Reshaping a nanobody against a sigma-70 domain protein

The starting design is a nanobody (VHH) that sits against helices and neighbouring loops of an RNA polymerase sigma-70 region 2 domain-containing protein.

Target sequence: MAHHVKNKDLREEIIICKEQDKLTDKALDMFMVMAEKFSNKLTYVYPEDKEDCISFAVMDCYQYWRGYDPEKSQNAFAYYTQIIKNGFAKGWRRLYGNMPKSSKISISQHSIYNL

Starting nanobody: QVQLVESGGGLVQAGGSLRLSCAASGIDFSDYEMAWYRQDPGKQRALVARIDLYGLIKYDDSVKGRFTISRDNAKNTVHLQMNSLKPEDTAVYYCNAYDEDTDRDYWGQGTQVTVSS

In silico complex, binder last:
Amino acid sequence: MAHHVKNKDLREEIIICKEQDKLTDKALDMFMVMAEKFSNKLTYVYPEDKEDCISFAVMDCYQYWRGYDPEKSQNAFAYYTQIIKNGFAKGWRRLYGNMPKSSKISISQHSIYNL
Amino acid sequence: QVQLVESGGGLVQAGGSLRLSCAASGIDFSDYEMAWYRQDPGKQRALVARIDLYGLIKYDDSVKGRFTISRDNAKNTVHLQMNSLKPEDTAVYYCNAYDEDTDRDYWGQGTQVTVSS
């Protein structure tokens, strides 16, 4: 199991990505690890829904990664986890947003509804 | 070495507010799950509020709507805003940092909160 992506390591890798104006494979792998670890904190109706939400989150990281400014903030981790959380919220709404309120599934202590 | 230092405790009348702060040296809060615990005499420490690495928050039911945990990334500090304080909120409050990869906890020294009626 991959360890937590350390904030310092992520920040340094994003700086490299900005210098070359392209995500490195390492940065993409870091986004994947972060999304997978976040996904494990939530519950899902079906197993494949987890992978769908991970995909939305990683694709959003790929699309919006340039928005982090290392000169204004030292906390790269928080920046990209916010993108990941938003991606999961988008995935949840796409998967379950049309369900009647009475039929929506009770989520564990960490609910995607509270994003 | 890792140190957590709480501040902001004190004596306040019921209905009042306090803001607890926790500052760290030796760690980057971005890498840790942060929490506030309280301890009553003769009892185990009990969770008051927790904020994980991803910003997911959990509150004890007795403080929901009155207390707010937050993280200040620019200052590497964690706060507990305590509003609408009651005498039963009187306790020693501890800051906690938890590393899930190593299963290691770090604790501050505690700060006393006393709420008078």
């Amino acid at each position: 199991m991959a360890h937590h992506v350390k904030n310092k390591d992520l920040r340094e890798e994003i700086i490299i990505c900005k210098e070359q104006d392209k995500l490195t494979d390492k940065a993409l792998d870091m986004f994947m690890v972060m999304a997978e670890k976040f996904s494990n904190k939530l519950t899902y109706v079906y197993p494949e829904d987890k992978e769908d939400c991970i995909s939305f989150a990683v694709m959003d990281c790929y699309q919006y990664w340039r928005g982090y400014d290392p000169e204004k903030s030292q906390n790269a981790f928080a920046y990209y986890t916010q993108i990941i959380k938003n991606g999961f919220a988008k995935g949840w709404r796409r998967l379950y947003g049309n369900m009647p309120k009475s039929s929506k599934i009770s989520i564990s202590q960490h609910s995607i509804y509270n994003l | 070495q890792v140190q957590l230092v709480e501040s902001g405790g004190g004596l306040v009348q019921a209905g009042g507010s306090l803001r607890l702060s926790c500052a760290a040296s030796g760690i980057d809060f971005s890498d840790y799950e942060m929490a506030w615990y309280r301890q009553d005499p003769g009892k185990q420490r009990a969770l008051v509020a927790r904020i994980d690495l991803y910003g997911l928050i959990k509150y004890d039911d007795s403080v929901k709507g009155r207390f707010t945990i937050s993280r200040d990334n620019a200052k590497n500090t964690v706060h507990l805003q305590m509003n609408s304080l009651k005498p039963e909120d009187t306790a020693v409050y501890y800051c906690n940092a938890y590393d899930e990869d190593t299963d290691r906890d770090y604790w501050g020294q505690g700060t006393q909160v006393t709420v008078s009626s």

Residues are numbered sequentially along each chain, not by an antibody scheme. In the nanobody's CDR2, Tyr54 lies against target Phe38, Lys41, Phe77 and Thr81, flanked by Leu53 and Leu56, while Asp52 forms a salt bridge with target Lys41. CDR1 gathers around target Asn7, and CDR3 reaches target His4.

All structures and binding changes here are computed, and none has been checked by measurement. Each variant is built on the incumbent, the best design so far, and mutations are always in the nanobody.

1. What does Tyr54Leu + Glu100Asn do? Prediction: it is expected to reduce affinity sharply. No reliable binding pose emerges. Leucine gives up tyrosine's ring and its hydrogen bond to the backbone of target Met34. Since Glu100 in CDR3 only grazes target Lys37, position 54 is the likelier cause, though the pair cannot be separated.

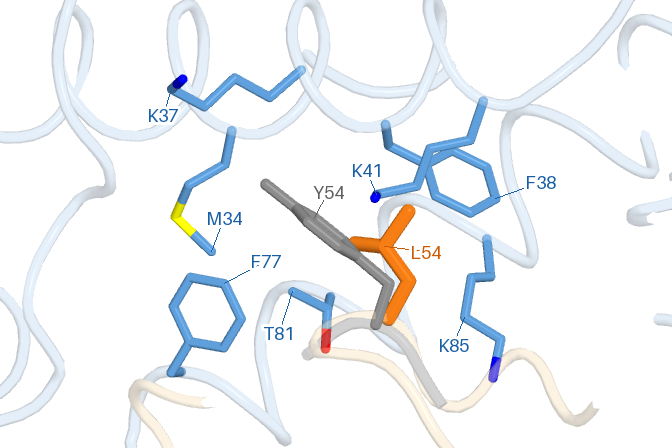
Tyr54Leu overlaid on the earlier pose near target Met34, Phe38 and Phe77, with the old side chain gray, the new one orange and target residues blue. In every panel, a dashed line is a polar contact in that particular model; the description keeps to bonds found in a majority of the models.

2. How does Ser30Lys + Tyr54Asp fare? Prediction: it underperforms badly in silico. In the incumbent, Ser30 of CDR1 touches target Asn7 and hydrogen-bonds to target Asn75; the variant cannot be placed with confidence. A carboxylate probably suits the aromatic surroundings of position 54 poorly, but the lysine may also contribute.

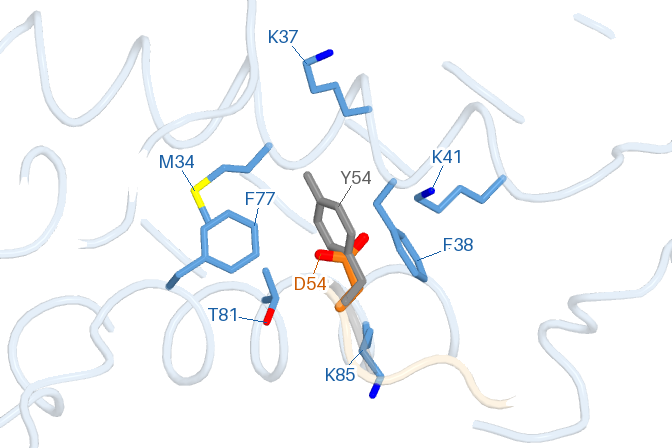
Tyr54Asp overlaid on the earlier pose beside target Phe38, Lys41 and Phe77.

3. What about Leu53Arg + Tyr54Phe? Prediction: the pair is expected to enhance affinity greatly, and becomes the incumbent. Arg53 keeps leucine's contacts with target His4 and Phe77, adding hydrogen bonds to that histidine and the backbone of target Val5. Phe54 loses the bond to target Met34 but stays among the target's rings. Elsewhere, nanobody Asp99 gains a salt bridge to target Lys6, while CDR1 loses hydrogen bonds to target His4 and Asn75. Either mutation, or both, could drive the gain.

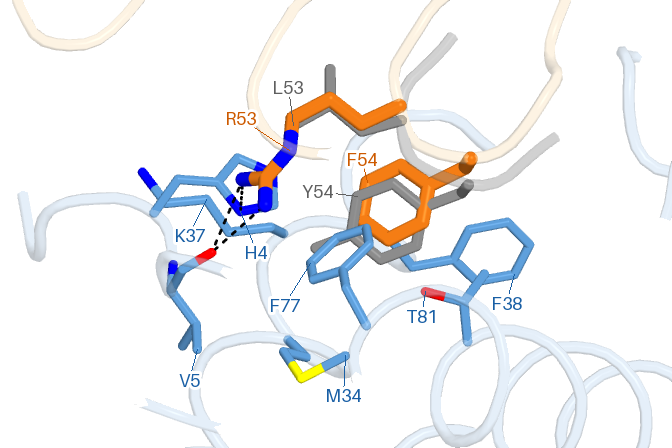
Leu53Arg + Tyr54Phe with target His4, Val5, Phe38 and Phe77.

4. What follows from Ser30Glu + Asp99Tyr? Prediction: affinity is expected to fall. Glu30 adds a hydrogen bond to the backbone of target Asn7, but nanobody Asp28 loses its own bond to that residue. In CDR3, Tyr99 trades the salt bridge with target Lys6 for contact with target His4, plausibly a poor exchange.

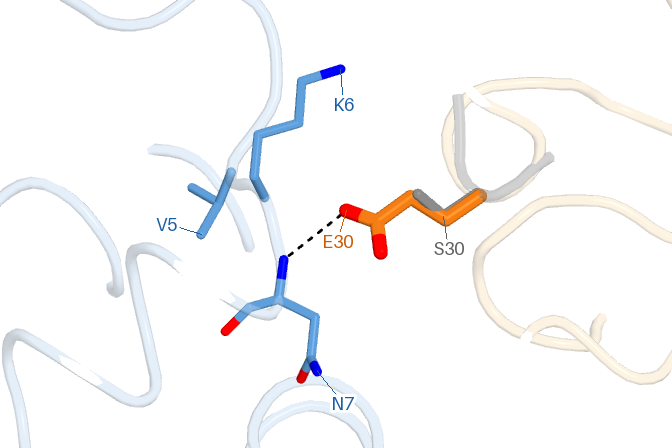
Ser30Glu near target Val5, Lys6 and Asn7, with the old binder overlaid on the new pose.

5. How does Phe54Leu + Gly55Ile compare? Prediction: it is very harmful in silico. The variant finds no dependable pose. Leucine removes the ring that meets target Phe38 and Phe77, and isoleucine adds bulk where glycine merely brushes target Lys85. Lost packing and a strained CDR2 loop are both possible.

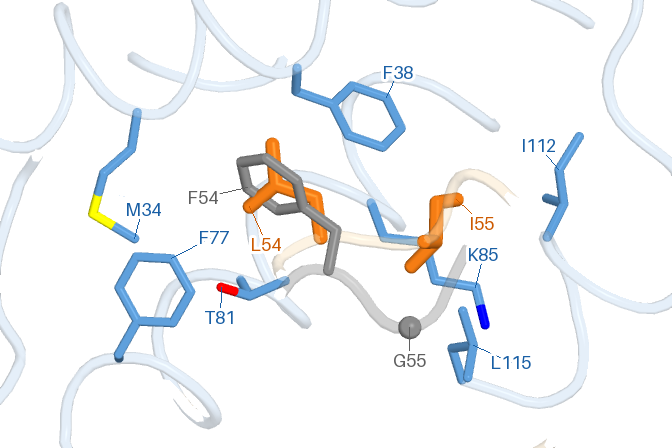
Phe54Leu + Gly55Ile with target Phe38, Phe77, Lys85 and Leu115.

6. What happens with Leu56Phe + Asp103Lys? Prediction: it outperforms the incumbent in silico and replaces it. Where Leu56 rests only on target Lys41, Phe56 also reaches target Phe38 and Leu42, although Phe54 loses contact with target Lys41 and Lys85. Position 103 in CDR3 makes no lasting contact before or after. Broader hydrophobic packing is the natural reading, but an effect of charge remains possible.

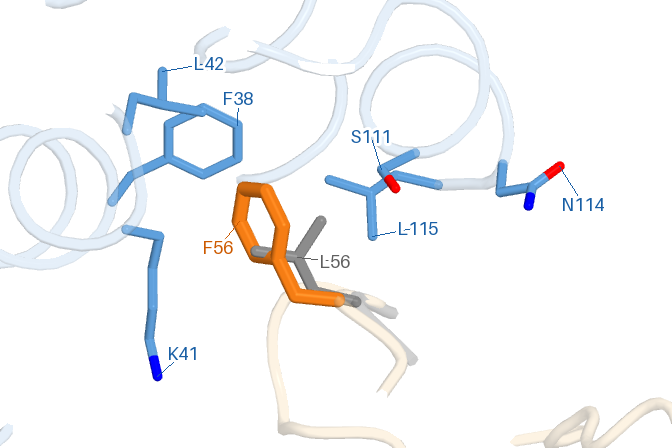
Leu56Phe with target Phe38, Lys41 and Leu42.

7. What does Asp101Asn do? Prediction: a large loss of affinity is expected. Asp101 in CDR3 hydrogen-bonds to target His4 and forms a salt bridge with target Lys6. Asparagine is similar in size but neutral, and yields no trustworthy pose, suggesting that the charge matters here.

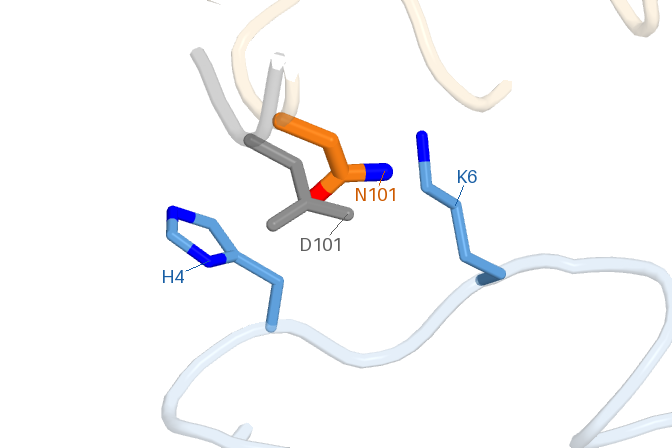
Asp101Asn overlaid on the earlier pose beside target His4 and Lys6.

8. How does Arg53His fare? Prediction: it underperforms in silico. Histidine lies against target His4 and Phe77 but lacks arginine's hydrogen bond to the backbone of target Val5. Nanobody Asp101 also lets go of target His4. Arginine's reach probably lets it pack and donate a hydrogen bond at once.

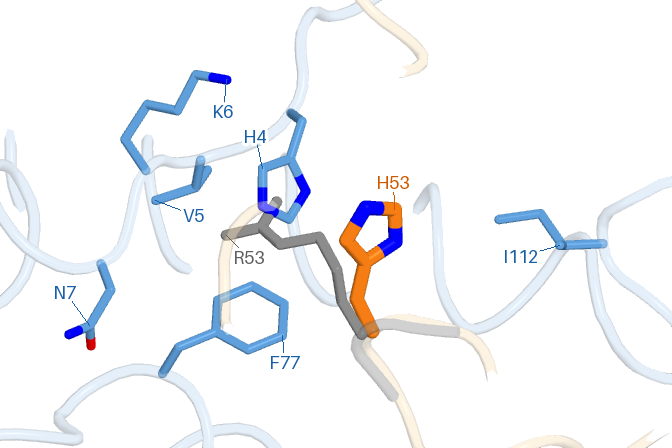
Arg53His with target His4, Val5 and Phe77.

9. What is the effect of Phe56Ser? Prediction: it is expected to reduce affinity. Phenylalanine covers target Phe38, Lys41 and Leu42, whereas small, polar serine scarcely reaches the lysine. This lone mutation supports the idea that hydrophobic bulk is useful at position 56.

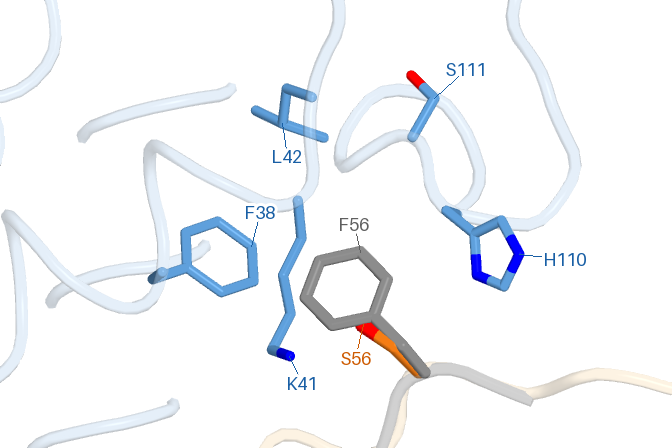
Phe56Ser with target Phe38, Lys41 and Leu42.

10. And Phe56Asp? Prediction: the computed effect is harmful. Aspartate forms a salt bridge with target Lys41 but abandons target Phe38 and Leu42. The new charge pair apparently cannot repay the lost nonpolar contact.

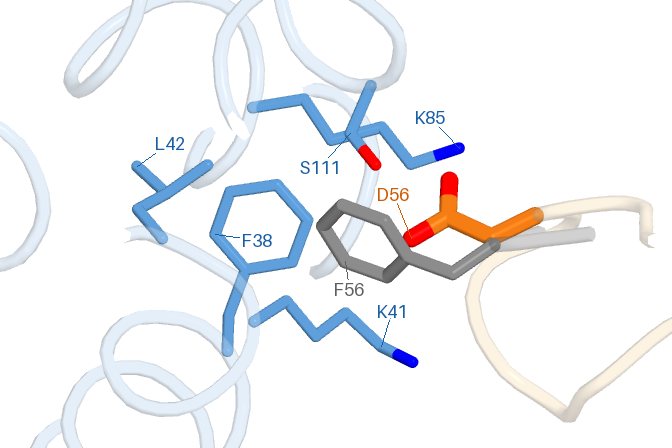
Phe56Asp with target Phe38, Lys41 and Leu42.

11. What comes of Asp28Pro + Phe56Asn? Prediction: it underperforms by a wide margin in silico. In CDR1, Pro28 loses aspartate's packing and hydrogen bond with target Asn7, while Asn56 only skims target Phe38 and Lys41. Weakening separate parts of the interface together may explain the size of the drop.

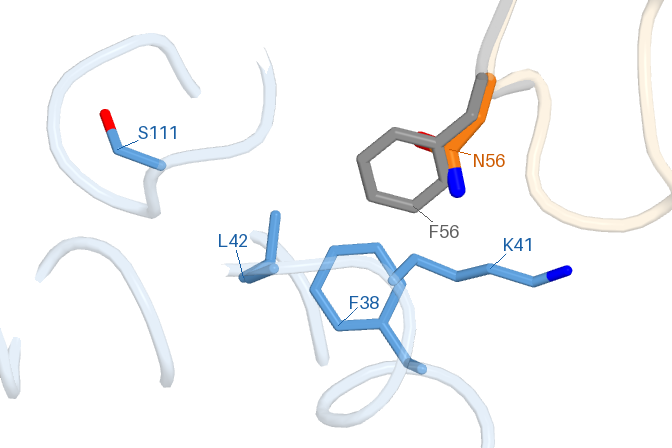
Phe56Asn with target Phe38, Lys41 and Leu42.

12. How does Ser30Asp + Phe56Leu compare? Prediction: it is computed to be harmless but about level, so the incumbent stays. Leu56 retains target Phe38 and Lys41 but not Leu42. Asp30 keeps target Asn7, adds target Asn75 and Phe77, and hydrogen-bonds to the backbone of target Ala78. A gain may offset a loss, or both mutations may matter little.

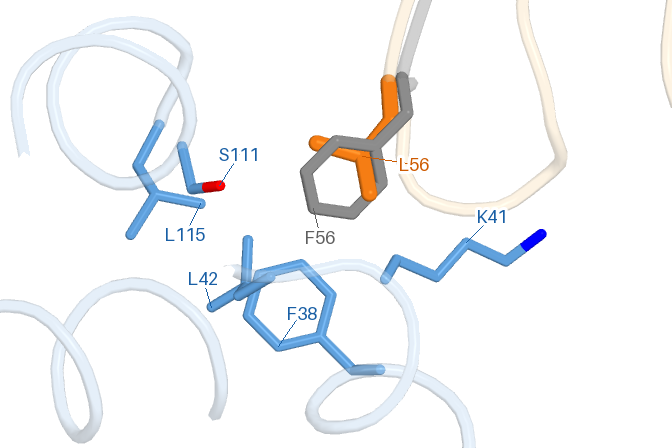
Phe56Leu with target Phe38, Lys41, Leu42 and Leu115.

13. What does Ser30Thr do? Prediction: it is expected to enhance affinity, and is carried forward. Position 30 shifts its contact from target Asn7 to target Phe77, and nanobody framework residue Asn73 gains a backbone hydrogen bond to target Asn75. Threonine's extra methyl group plausibly offers the aromatic ring a better surface.

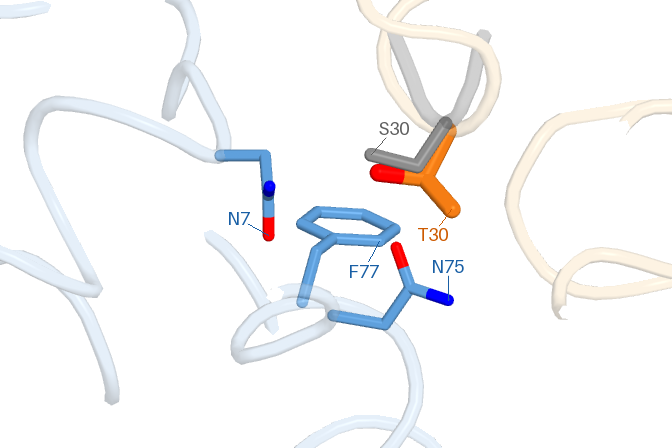
Ser30Thr with target Asn7, Asn75 and Phe77.

14. What about Asp52Glu? Prediction: it underperforms the new incumbent in silico. Both acids form the salt bridge with target Lys41, so the contacts do not explain the result.

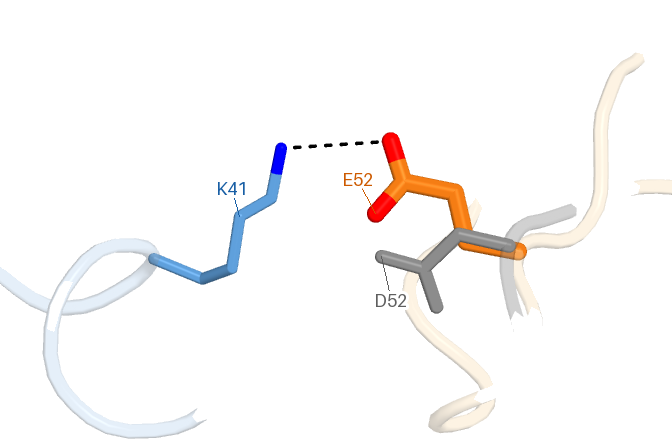
Asp52Glu with target Lys41.

15. How does Phe54Trp + Asp99Ala fare? Prediction: the pair is expected to reduce affinity. Tryptophan keeps most of phenylalanine's neighbours, losing target Met34 and gaining target Lys41 and Lys85. Ala99 forfeits the salt bridge to target Lys6, and nanobody Asp101 stops packing against that lysine. The cost could lie there as easily as in the larger ring.

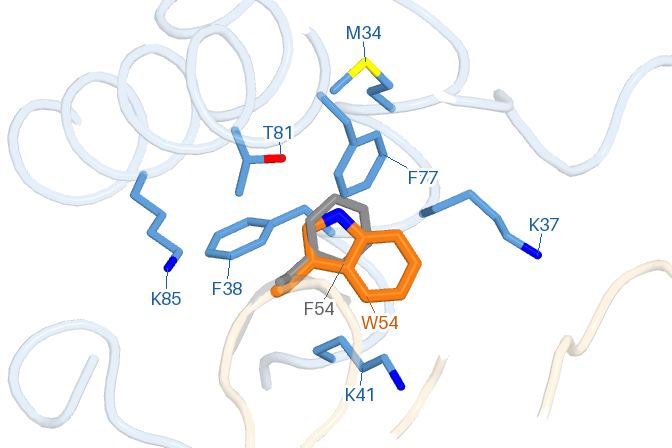
Phe54Trp with target Met34, Phe38, Lys41 and Phe77.

16. What is the effect of Gly55Arg? Prediction: it is severely harmful in silico. Either residue only brushes target Leu115, though nanobody Thr30 slips from target Phe77 to target Asn75. Contacts hardly account for so large a drop. Glycine may allow a CDR2 backbone shape that other residues resist, which would also fit the isoleucine variant.

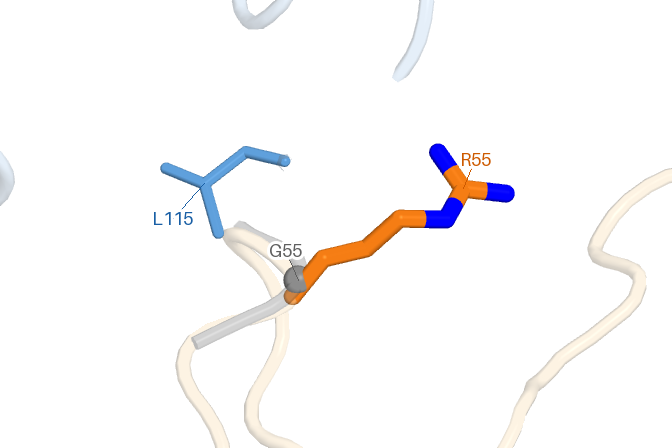
Gly55Arg with target Leu115.

17. What happens with Asp31Leu + Phe54Arg? Prediction: affinity is expected to fall steeply. No convincing pose remains. Leucine replaces a CDR1 aspartate that touches target Lys6 and hydrogen-bonds to the backbone of target Asn7, while arginine brings charge to a largely nonpolar site. Either could be responsible.

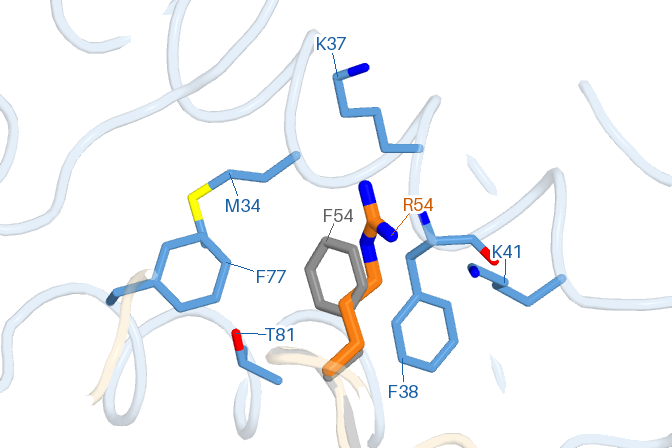
Phe54Arg overlaid on the earlier pose near target Met34, Phe38 and Phe77.

The best design overall is variant 13, which carries Ser30Thr + Leu53Arg + Tyr54Phe + Leu56Phe + Asp103Lys. It far outperforms the starting nanobody in silico, and its interface is predicted with confidence.

Final nanobody: QVQLVESGGGLVQAGGSLRLSCAASGIDFTDYEMAWYRQDPGKQRALVARIDRFGFIKYDDSVKGRFTISRDNAKNTVHLQMNSLKPEDTAVYYCNAYDEDTKRDYWGQGTQVTVSS

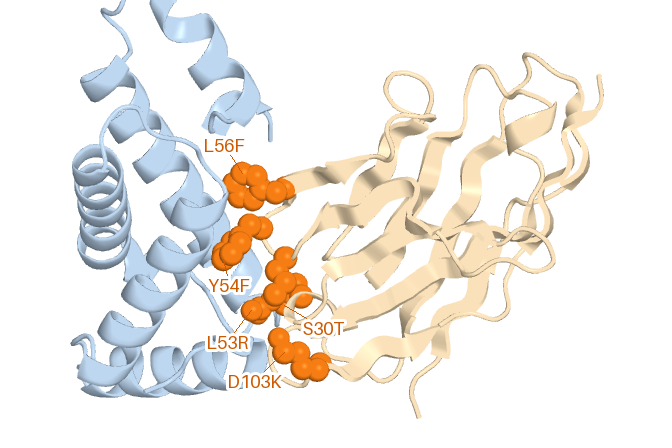
The final complex, with the target pale blue, the nanobody pale orange and side chains that differ from the start as orange spheres.

The predictions favor a binder with an aromatic centre in CDR2. Phe54 lies against target Met34, Lys37, Phe38, Phe77 and Thr81, and Phe56 extends the patch to target Lys41, Leu42 and Leu115. Target Phe77 also takes a small, methyl-bearing threonine at position 30 and a long arginine at 53, which reaches on to the target backbone.

Around that centre, they favor aspartates: Asp52 for target Lys41, Asp99 and Asp101 for target Lys6, and Asp28 and Asp31 for hydrogen bonds with target Asn7. Only positions 52 and 101 among these are tested alone. Lys103 is carried along without evidence of its own benefit.

The predictions argue against small polar residues at 56, bulk in place of Gly55, histidine at 53, a longer acid at 52 and a neutral amide at 101. Every variant without an aromatic ring at 54 also fares far worse in silico, though always alongside another mutation, so keeping that ring is the safer choice.